# Design review: a nanobody against a Chloroflexota PRC-barrel protein

A lone tryptophan, set in a β-strand, was the most distinctive residue of the site on this target, a PRC-barrel domain-containing protein from Chloroflexota.

Target sequence: MIHIAGQVMKLLRMLKTVITARGLEVLLLGKEVTMPDGASLGAVTAIKKELSQDKIWMVIDSLGQKRIIPVEEVANVADKVVLFGDLPLASLAADGDTSSS

Starting nanobody (VHH) sequence: QVQLQESGGGLVQAGGSLRLSCTTSGFTFPIIAISWFRQAPGEEREFVGAINLILDSTYYADSVKGRFTISRDNAKNTFYLQMNSLKTEDTAVYYCAATVYDDVTRRFDNYWGQGTQVTVSS

The two are predicted to dock like this:
Amino acid sequence: MIHIAGQVMKLLRMLKTVITARGLEVLLLGKEVTMPDGASLGAVTAIKKELSQDKIWMVIDSLGQKRIIPVEEVANVADKVVLFGDLPLASLAADGDTSSS
Amino acid sequence: QVQLQESGGGLVQAGGSLRLSCTTSGFTFPIIAISWFRQAPGEEREFVGAINLILDSTYYADSVKGRFTISRDNAKNTFYLQMNSLKTEDTAVYYCAATVYDDVTRRFDNYWGQGTQVTVSS
Repeated sequence: MIHIAGQVMKLLRMLKTVITARGLEVLLLGKEVTMPDGASLGAVTAIKKELSQDKIWMVIDSLGQKRIIPVEEVANVADKVVLFGDLPLASLAADGDTSSS
Repeated sequence: QVQLQESGGGLVQAGGSLRLSCTTSGFTFPIIAISWFRQAPGEEREFVGAINLILDSTYYADSVKGRFTISRDNAKNTFYLQMNSLKTEDTAVYYCAATVYDDVTRRFDNYWGQGTQVTVSS
């Protein structure tokens, strides 16, 4: 029972993540993303999922610069996507520069 | 518990090729990028290239562009740095680093391997 239930729960979590990501695409694609003070970070261009960790990422593009933000950082969605203000944006990986620790 | 292990370093003649490996284990947060750095004696650590695992993109320093290629195996726990057309100035200790997003601190954290020596002789 525990082995079978564990396999079923894993499959249900993966399916939930896929369904949630599709719903987030409908809700978020094309919207402007801002900090609480109104500073724009660009527009949502993709929703990416990482199924092994049940993680969903929002891809934001500003003039060809891409940022990835966990969807958990979204505070509000209306005409715009507003993030929580405590995310350290300087550490968002848009390219492969990891020289700062 | 968290580990990165580099391997594949050695001595190679200029113009030759070498493939480095980076094996990851023990990560509890998703790895979002694997980066390669190198350090020659008396110099600061230099960025070589990276693979962003969320965006499925690679990026290289100008000094290695066209000669070095980063890839991953299908099992997702080993990453490669293929080094072609090697020059004596490529001689260095090569490090891999993993970048993760730590949900508790809301920060990107880096974890480093121990390094592997690459020596290019003329």

That tryptophan was the target's Trp57. Residues are numbered sequentially along each chain, with no antibody scheme applied. All structures and changes in binding were computed from modelled interfaces, and none was measured. Each variant was made from the working design, the best one up to that point, and compared with it.

## 1. Y59F/R106L

Y59F/R106L ranked lower than the starting nanobody. It removed a hydroxyl from CDR2 and a positive charge from CDR3. Neither the variant nor the start could be placed reliably on the target, so contacts offered no explanation.

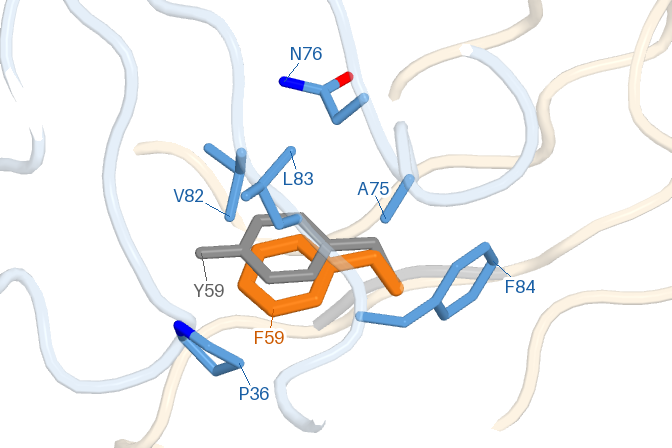
Y59F is shown near target Pro36, Val82 and Phe84, with the earlier binder laid onto the new pose, the old side chain gray, the new one orange and target residues blue. Each close-up shows one of several predicted models, with close polar atoms joined by dashes; a bond that most other predictions lack is treated as absent in the text.

## 2. S35L/L55Q

The predicted effect of S35L/L55Q was negative. A small polar residue in CDR1 became hydrophobic, and a hydrophobic one in CDR2 became polar. With no dependable binding arrangement before or after, the cause remained unknown.

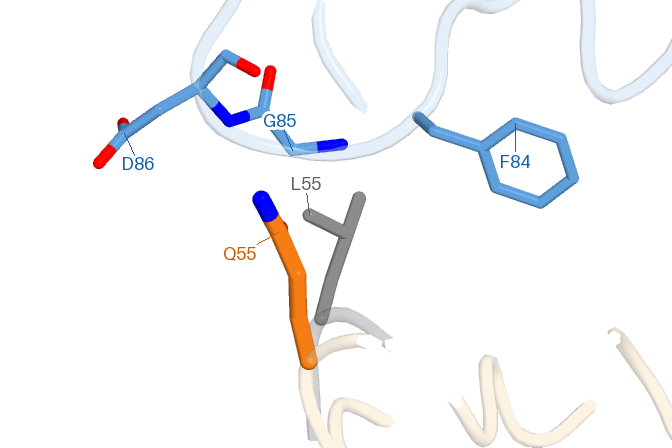
L55Q appears beside target Phe84, Gly85 and Asp86, with the earlier binder superimposed on the new pose.

## 3. L55S/S57T

L55S/S57T was expected to hurt. Both substitutions lay in CDR2, one trading leucine for a small polar side chain and the other adding a methyl group. The binder's position was still uncertain, and the start remained the working design.

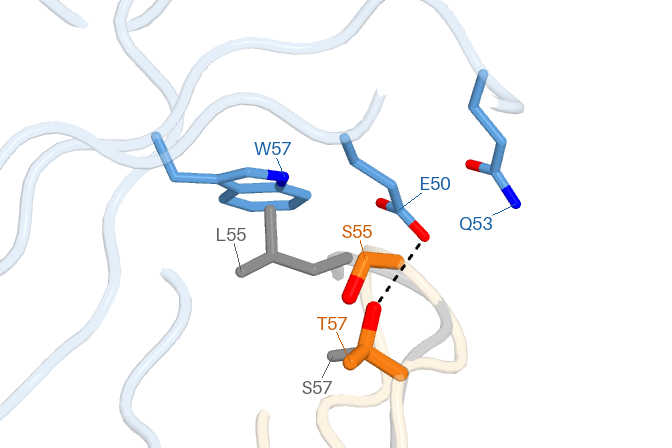
L55S/S57T is drawn with target Glu50, Gln53 and Trp57, the earlier binder overlaid on the new pose.

## 4. I32V/N110D

I32V/N110D ranked higher and became the working design. The nanobody now took a credible position, with Val32 of CDR1 resting against the target's Trp57 and Leu92. Asp110 in CDR3 made no consistent contact with the target.

Valine is one carbon smaller than isoleucine and may have fitted better against these two hydrophobic side chains. However, the substitutions arrived together, and an indirect effect of Asp110 on CDR3 could not be excluded.

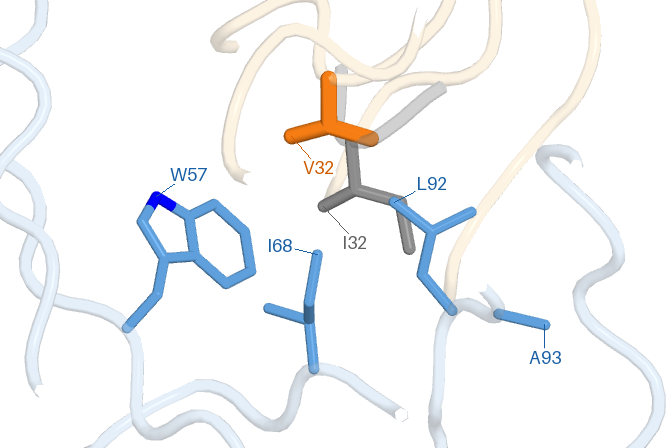
I32V is shown among target Trp57, Ile68, Leu92 and Ala93.

## 5. F29T/V32W

F29T/V32W was predicted to be very harmful. Of these CDR1 residues, Phe29 had made no lasting target contact, whereas Val32 had lain against the target's Trp57 and Leu92. The variant had no reliable placement. An indole ring was probably too large for the space valine occupied, although losing Phe29 could also have changed the loop's shape.

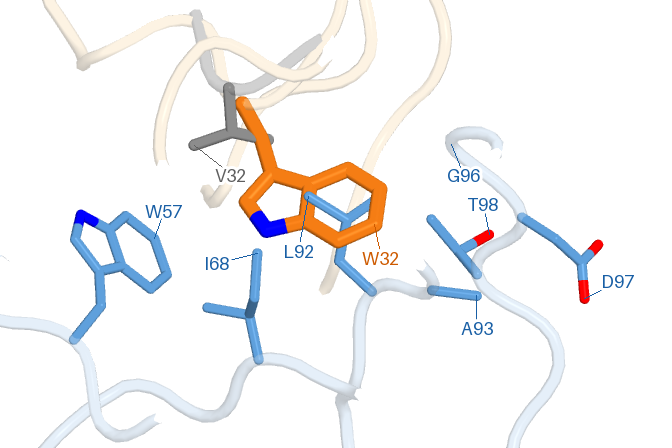
V32W appears with target Trp57, Ile68 and Leu92, the variant laid onto the earlier design's pose.

## 6. S35Y/R106H

S35Y/R106H ranked far below the working design. Arg106 in CDR3 had formed salt bridges with the target's Glu73 and Asp86 and leaned on its Leu87, while Ser35 in CDR1 had only grazed target Asp95. No convincing complex remained. Histidine, shorter and mostly neutral, was unlikely to bridge both carboxylates, and tyrosine may have crowded the space around binder position 35.

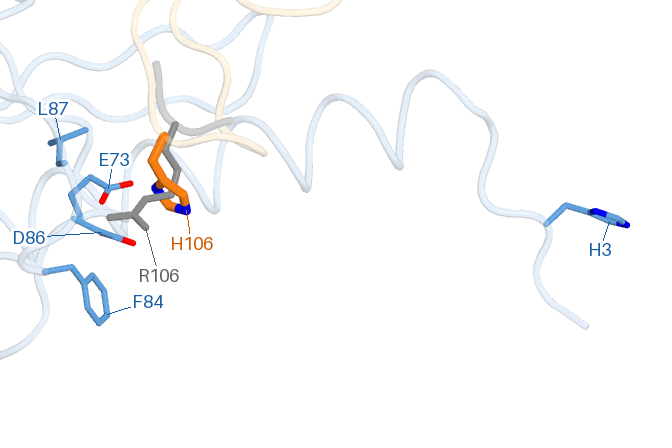
R106H is shown with target Glu73, Phe84, Asp86 and Leu87.

## 7. Y59V/T99I

The predicted effect of Y59V/T99I was strongly negative. Tyr59 in CDR2 had packed against target Asp95, and Thr99 in CDR3 had brushed target Leu92, Gly96 and Thr98. The variant's contacts could not be established. Valine may have lacked the reach of the aromatic ring, or isoleucine may have fitted poorly beside the target's loop.

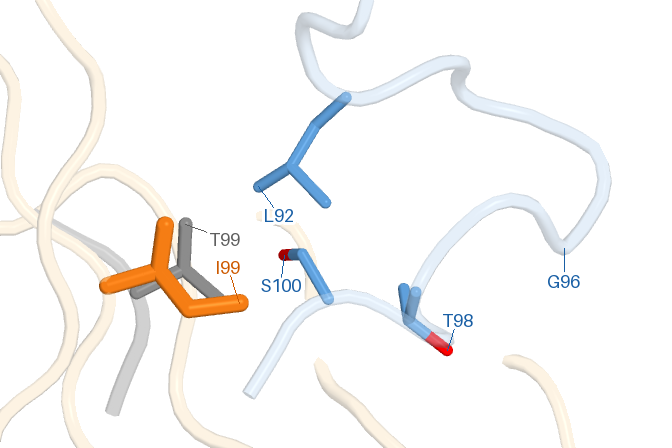
T99I is drawn beside target Leu92, Gly96, Thr98 and Ser100.

## 8. F29T/N52I/R106L

F29T/N52I/R106L was expected to hurt greatly. Asn52 in CDR2 had hydrogen-bonded to the backbone of target Ala93, and the binder's Arg106 had paired with target Glu73 and Asp86. Aliphatic side chains can supply neither interaction, a plausible reason why the variant found no settled position. The binder's Phe29 had no regular target partner, and its share of the loss was unknown.

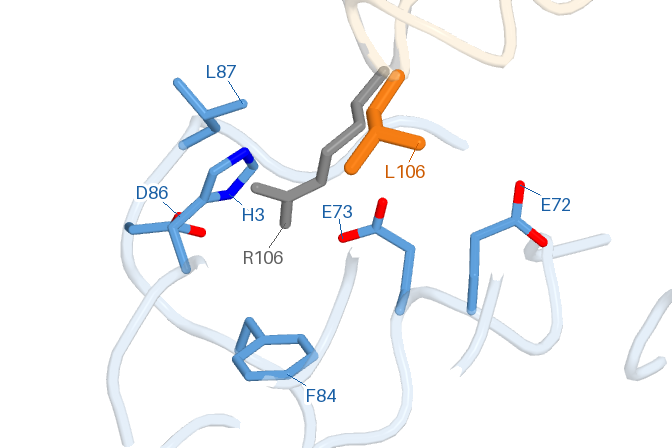
R106L appears near target Glu73, Asp86 and Leu87, with the variant superimposed on the earlier design's pose.

## 9. A50P/T99H

A50P/T99H ranked much lower. Ala50 in CDR2 had made only glancing contact with target Asp95, as had Thr99 in CDR3 with target Leu92, Gly96 and Thr98. Such light contacts did not explain the loss of a defined complex. Proline may have distorted the binder's backbone, or histidine may have needed more room than was available.

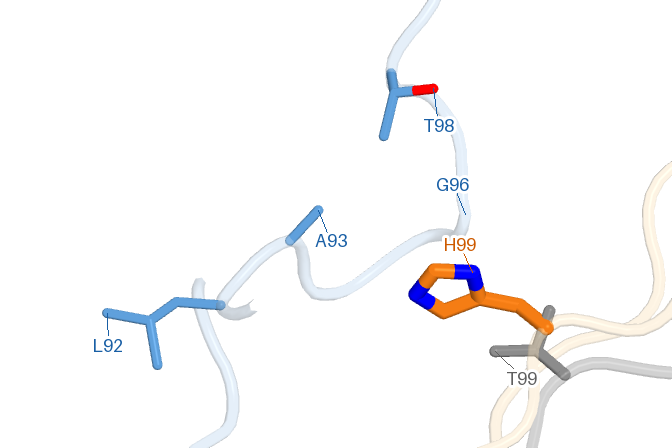
T99H is shown with target Leu92, Ala93, Gly96 and Thr98.

## 10. S57V/D102N/T105L

S57V/D102N/T105L was predicted to be helpful and was carried forward alongside I32V/N110D. Contacts at the substituted positions hardly changed. Like the residues they replaced, Val57 in CDR2 skimmed target Ala94, Leu105 in CDR3 skimmed target Leu87, and Asn102 in CDR3 had no stable partner.

The differences lay elsewhere. The binder's Tyr101 gained packing and a hydrogen bond with target Glu72, and its Asn52 gained packing against target Ala94, while its Arg107 lost a hydrogen bond to the backbone of target Pro88. The loops may have settled differently, perhaps helped by removing a negative charge next to Tyr101, but no single substitution could be credited.

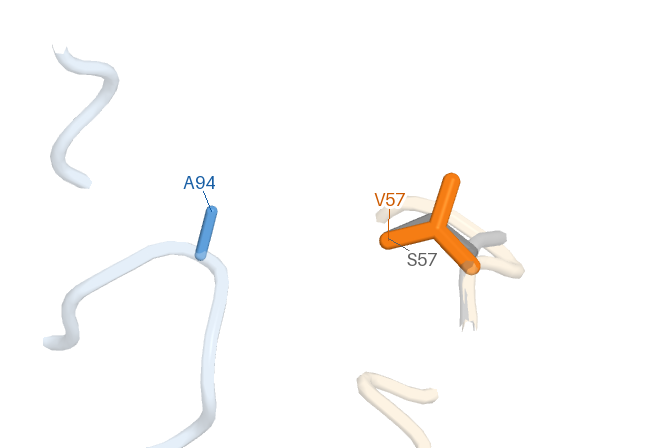
S57V is drawn next to target Ala94.

## 11. N52D/D103S

N52D/D103S ranked far lower than the new working design. The binder's Asn52 had hydrogen-bonded to the backbone of target Ala93 and Ala94, and Asp103 in CDR3 had formed a salt bridge with target Lys55. The variant could not be positioned with confidence. Aspartate lacks asparagine's side-chain hydrogen-bond donor and would bring a negative charge near target Asp95. That made N52D a plausible cause, though this pair alone could not separate the two effects.

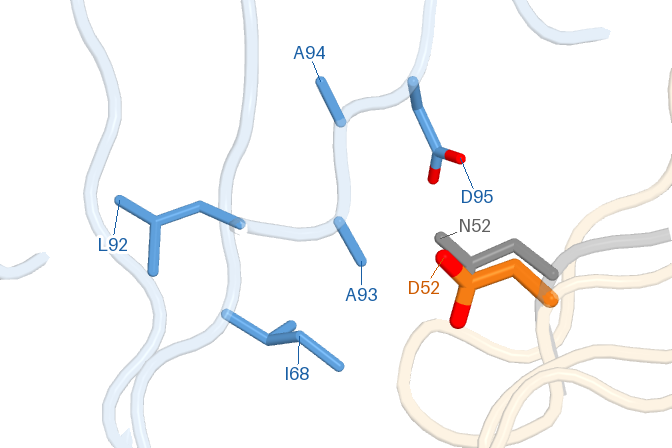
N52D is shown with target Ile68, Leu92, Ala93, Ala94 and Asp95.

## 12. Y101W/D103E

Y101W/D103E had a large negative predicted effect. Tyr101 in CDR3 had lain against the target's Trp57, Pro70 and Glu72 and hydrogen-bonded to the last, while the binder's Asp103 had paired with target Lys55. No trustworthy interface emerged. Both replacements kept the general chemistry but added size, suggesting that shape and reach mattered in this part of the loop.

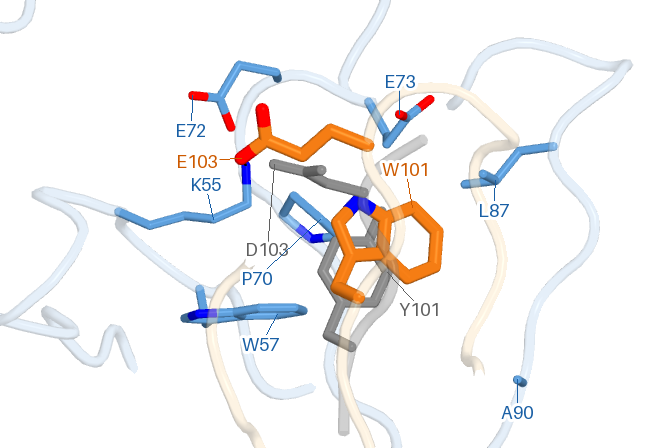
Y101W/D103E appears among target Lys55, Trp57, Pro70 and Glu72.

## 13. V32I/V57T

V32I/V57T was expected to hurt severely. The binder's Val32 had contacted target Trp57 and Leu92, whereas its Val57 had scarcely reached target Ala94. With isoleucine restored at position 32, the nanobody again lacked a reliable placement, as it had at the start. This supported a tight size limit there, although the accompanying threonine prevented a clean test.

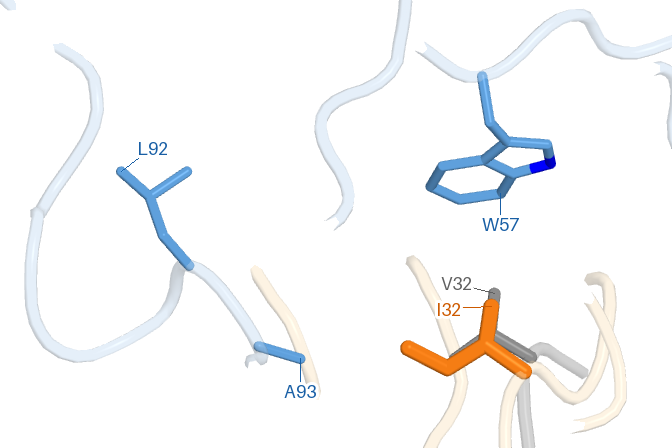
V32I is shown beside target Trp57, Leu92 and Ala93.

## 14. L53S/V57T/N102D

L53S/V57T/N102D ranked far lower. The complex could still be modelled, and binder positions 53 and 102 had no persistent target contact before or after. Thr57 in CDR2 lost valine's faint contact with target Ala94.

Elsewhere, the binder's Tyr101 lost its hydrogen bond and packing with target Glu72, and its Asp103 no longer packed against target Lys55. The Glu72 contacts had thus appeared with Asn102 and vanished on its reversal. This hinted that a neutral residue there helped position CDR3, though other substitutions were present both times.

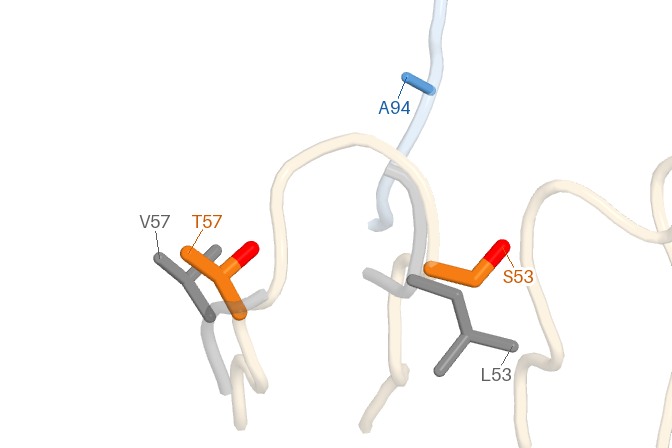
L53S/V57T is drawn with target Ala94.

## 15. Y59R/R107V

Y59R/R107V was predicted to be highly harmful. Tyr59 in CDR2 had rested on target Ala94 and Asp95, and Arg107 in CDR3 had lightly touched target Ala90. The variant had no well-defined binding mode. Although arginine could in principle pair with Asp95, this loop may have been better suited to a flat aromatic ring. A contribution from R107V remained possible.

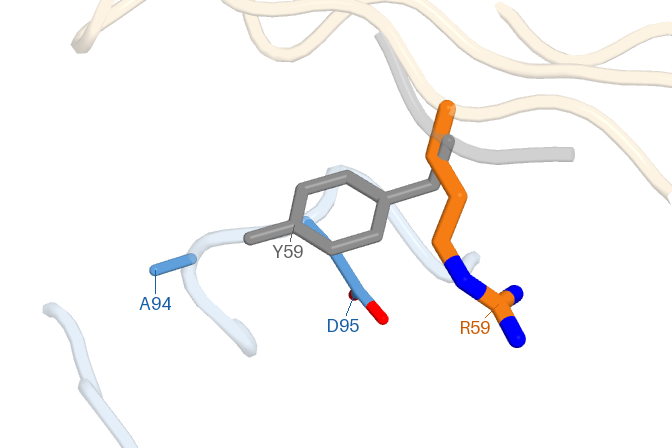
Y59R is shown next to target Ala94 and Asp95.

## 16. N52D/I54L

The predicted effect of N52D/I54L, both in CDR2, was sharply negative. Ile54 had packed against the target's Lys48, Trp57 and Ile68, while Asn52 had bonded to the target backbone at Ala93 and Ala94. As with the earlier Asp52 variant, no credible complex formed in the model. The repeat pointed toward a need for the amide, though leucine's different branching might also have disturbed packing.

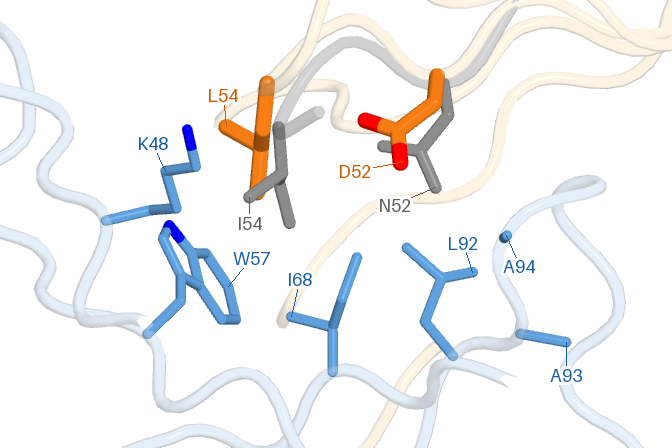
N52D/I54L appears with target Lys48, Trp57, Ile68, Ala93 and Ala94, the variant overlaid on the earlier design's pose.

## 17. Y101H/F108V

Y101H/F108V fell far below the working design in rank. Phe108 in CDR3 had spanned the target's Trp57, Pro70, Ala90, Ser91, Leu92 and Thr98, and the binder's Tyr101 had covered target Trp57, Pro70 and Glu72. The variant's placement was unresolved. Shrinking both side chains probably removed much of the packing around the target's tryptophan.

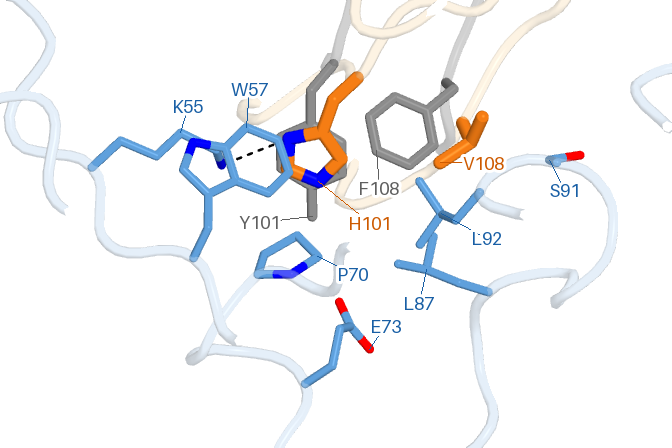
Y101H/F108V is shown among target Trp57, Pro70, Ser91 and Leu92.

## 18. L55E/R106V

L55E/R106V was expected to hurt a great deal. Leu55 in CDR2 had sat against target Val59, Ile68 and Ala94, and Arg106 in CDR3 had bridged target Glu73 and Asp86. No dependable arrangement survived. Glutamate would put a charge on a nonpolar patch, and valine would leave the acidic pair without its partner, so either could have caused the loss.

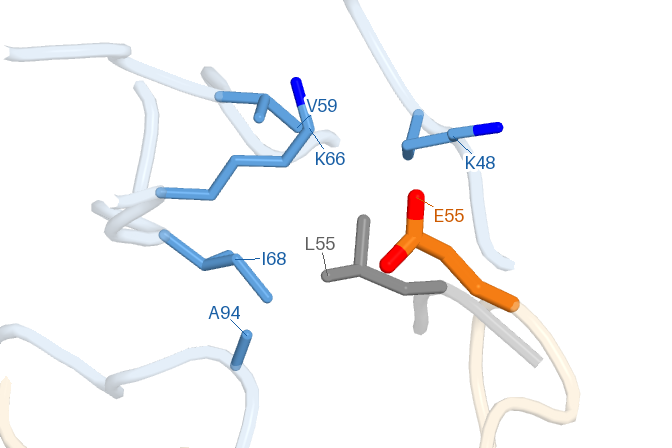
L55E is drawn with target Val59, Lys66, Ile68 and Ala94, the variant laid onto the earlier design's pose.

## 19. V57T/D103S

V57T/D103S ranked higher and became the working design. Thr57 in CDR2 kept a marginal contact with target Ala94. Ser103 in CDR3 gave up aspartate's salt bridge to target Lys55 and only brushed that residue and Glu72. Meanwhile, Pro30 in CDR1 gained packing against the same lysine, and the binder's Asn52 lost its packing against target Ala94 but kept its hydrogen bonds.

The salt bridge was therefore dispensable in this setting, perhaps offset by the Pro30 contact. Both substitutions had appeared in much poorer variants, which shifted suspicion to their companions: N52D in variant 11, V32I in variant 13, and L53S or N102D in variant 14.

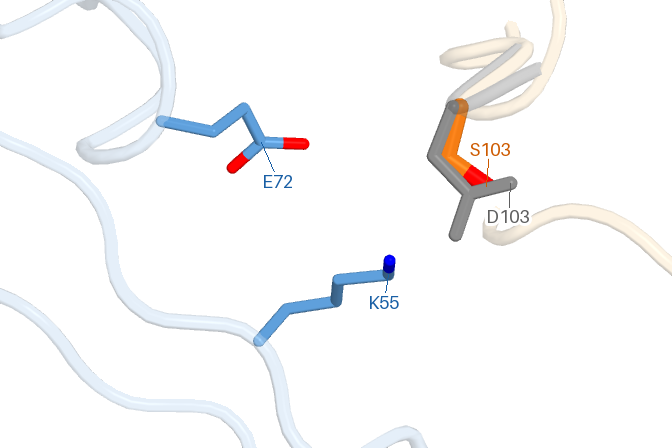
D103S is shown with target Lys55 and Glu72.

## The final design and what the target favored

Variant 19 was the best design overall, carrying I32V/S57T/D102N/D103S/T105L/N110D relative to the start. It ranked far higher than the starting nanobody, and its interface was predicted with moderate confidence.

Final sequence: QVQLQESGGGLVQAGGSLRLSCTTSGFTFPIVAISWFRQAPGEEREFVGAINLILDTTYYADSVKGRFTISRDNAKNTFYLQMNSLKTEDTAVYYCAATVYNSVLRRFDDYWGQGTQVTVSS

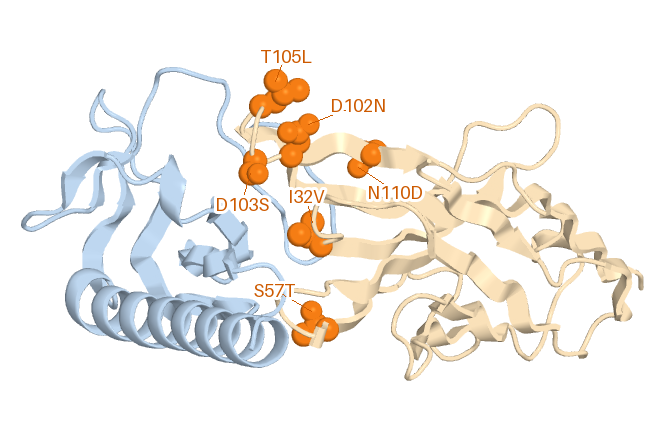
The whole final complex is shown with the target pale blue, the binder pale orange and the side chains that differ from the start as orange spheres.

The predictions favored a binder that surrounded the target's Trp57 with closely fitting hydrophobic side chains: a compact valine at binder position 32, isoleucine at 54, and the aromatic rings of Tyr101 and Phe108. The binder's Leu55 extended this surface onto target Val59 and Ile68, its Tyr59 lay against target Asp95, and its Pro30 met target Gln53 and Lys55.

The favored polar contacts came from a neutral amide at binder position 52 for the backbone of target Ala93 and Ala94, a tyrosine at 101 for target Glu72, and a long, positively charged arginine at 106 for target Glu73 and Asp86. Binder position 57 tolerated several small side chains, and the best design had neutral polar residues at 102 and 103.

Because substitutions were always tested in groups, these preferences remained inferences. Within that limit, the predictions argued against extra bulk at binder position 32, acidic or aliphatic residues at 52, a negative charge at 55, replacing the rings at 59, 101 or 108, and removing the positive charge at 106.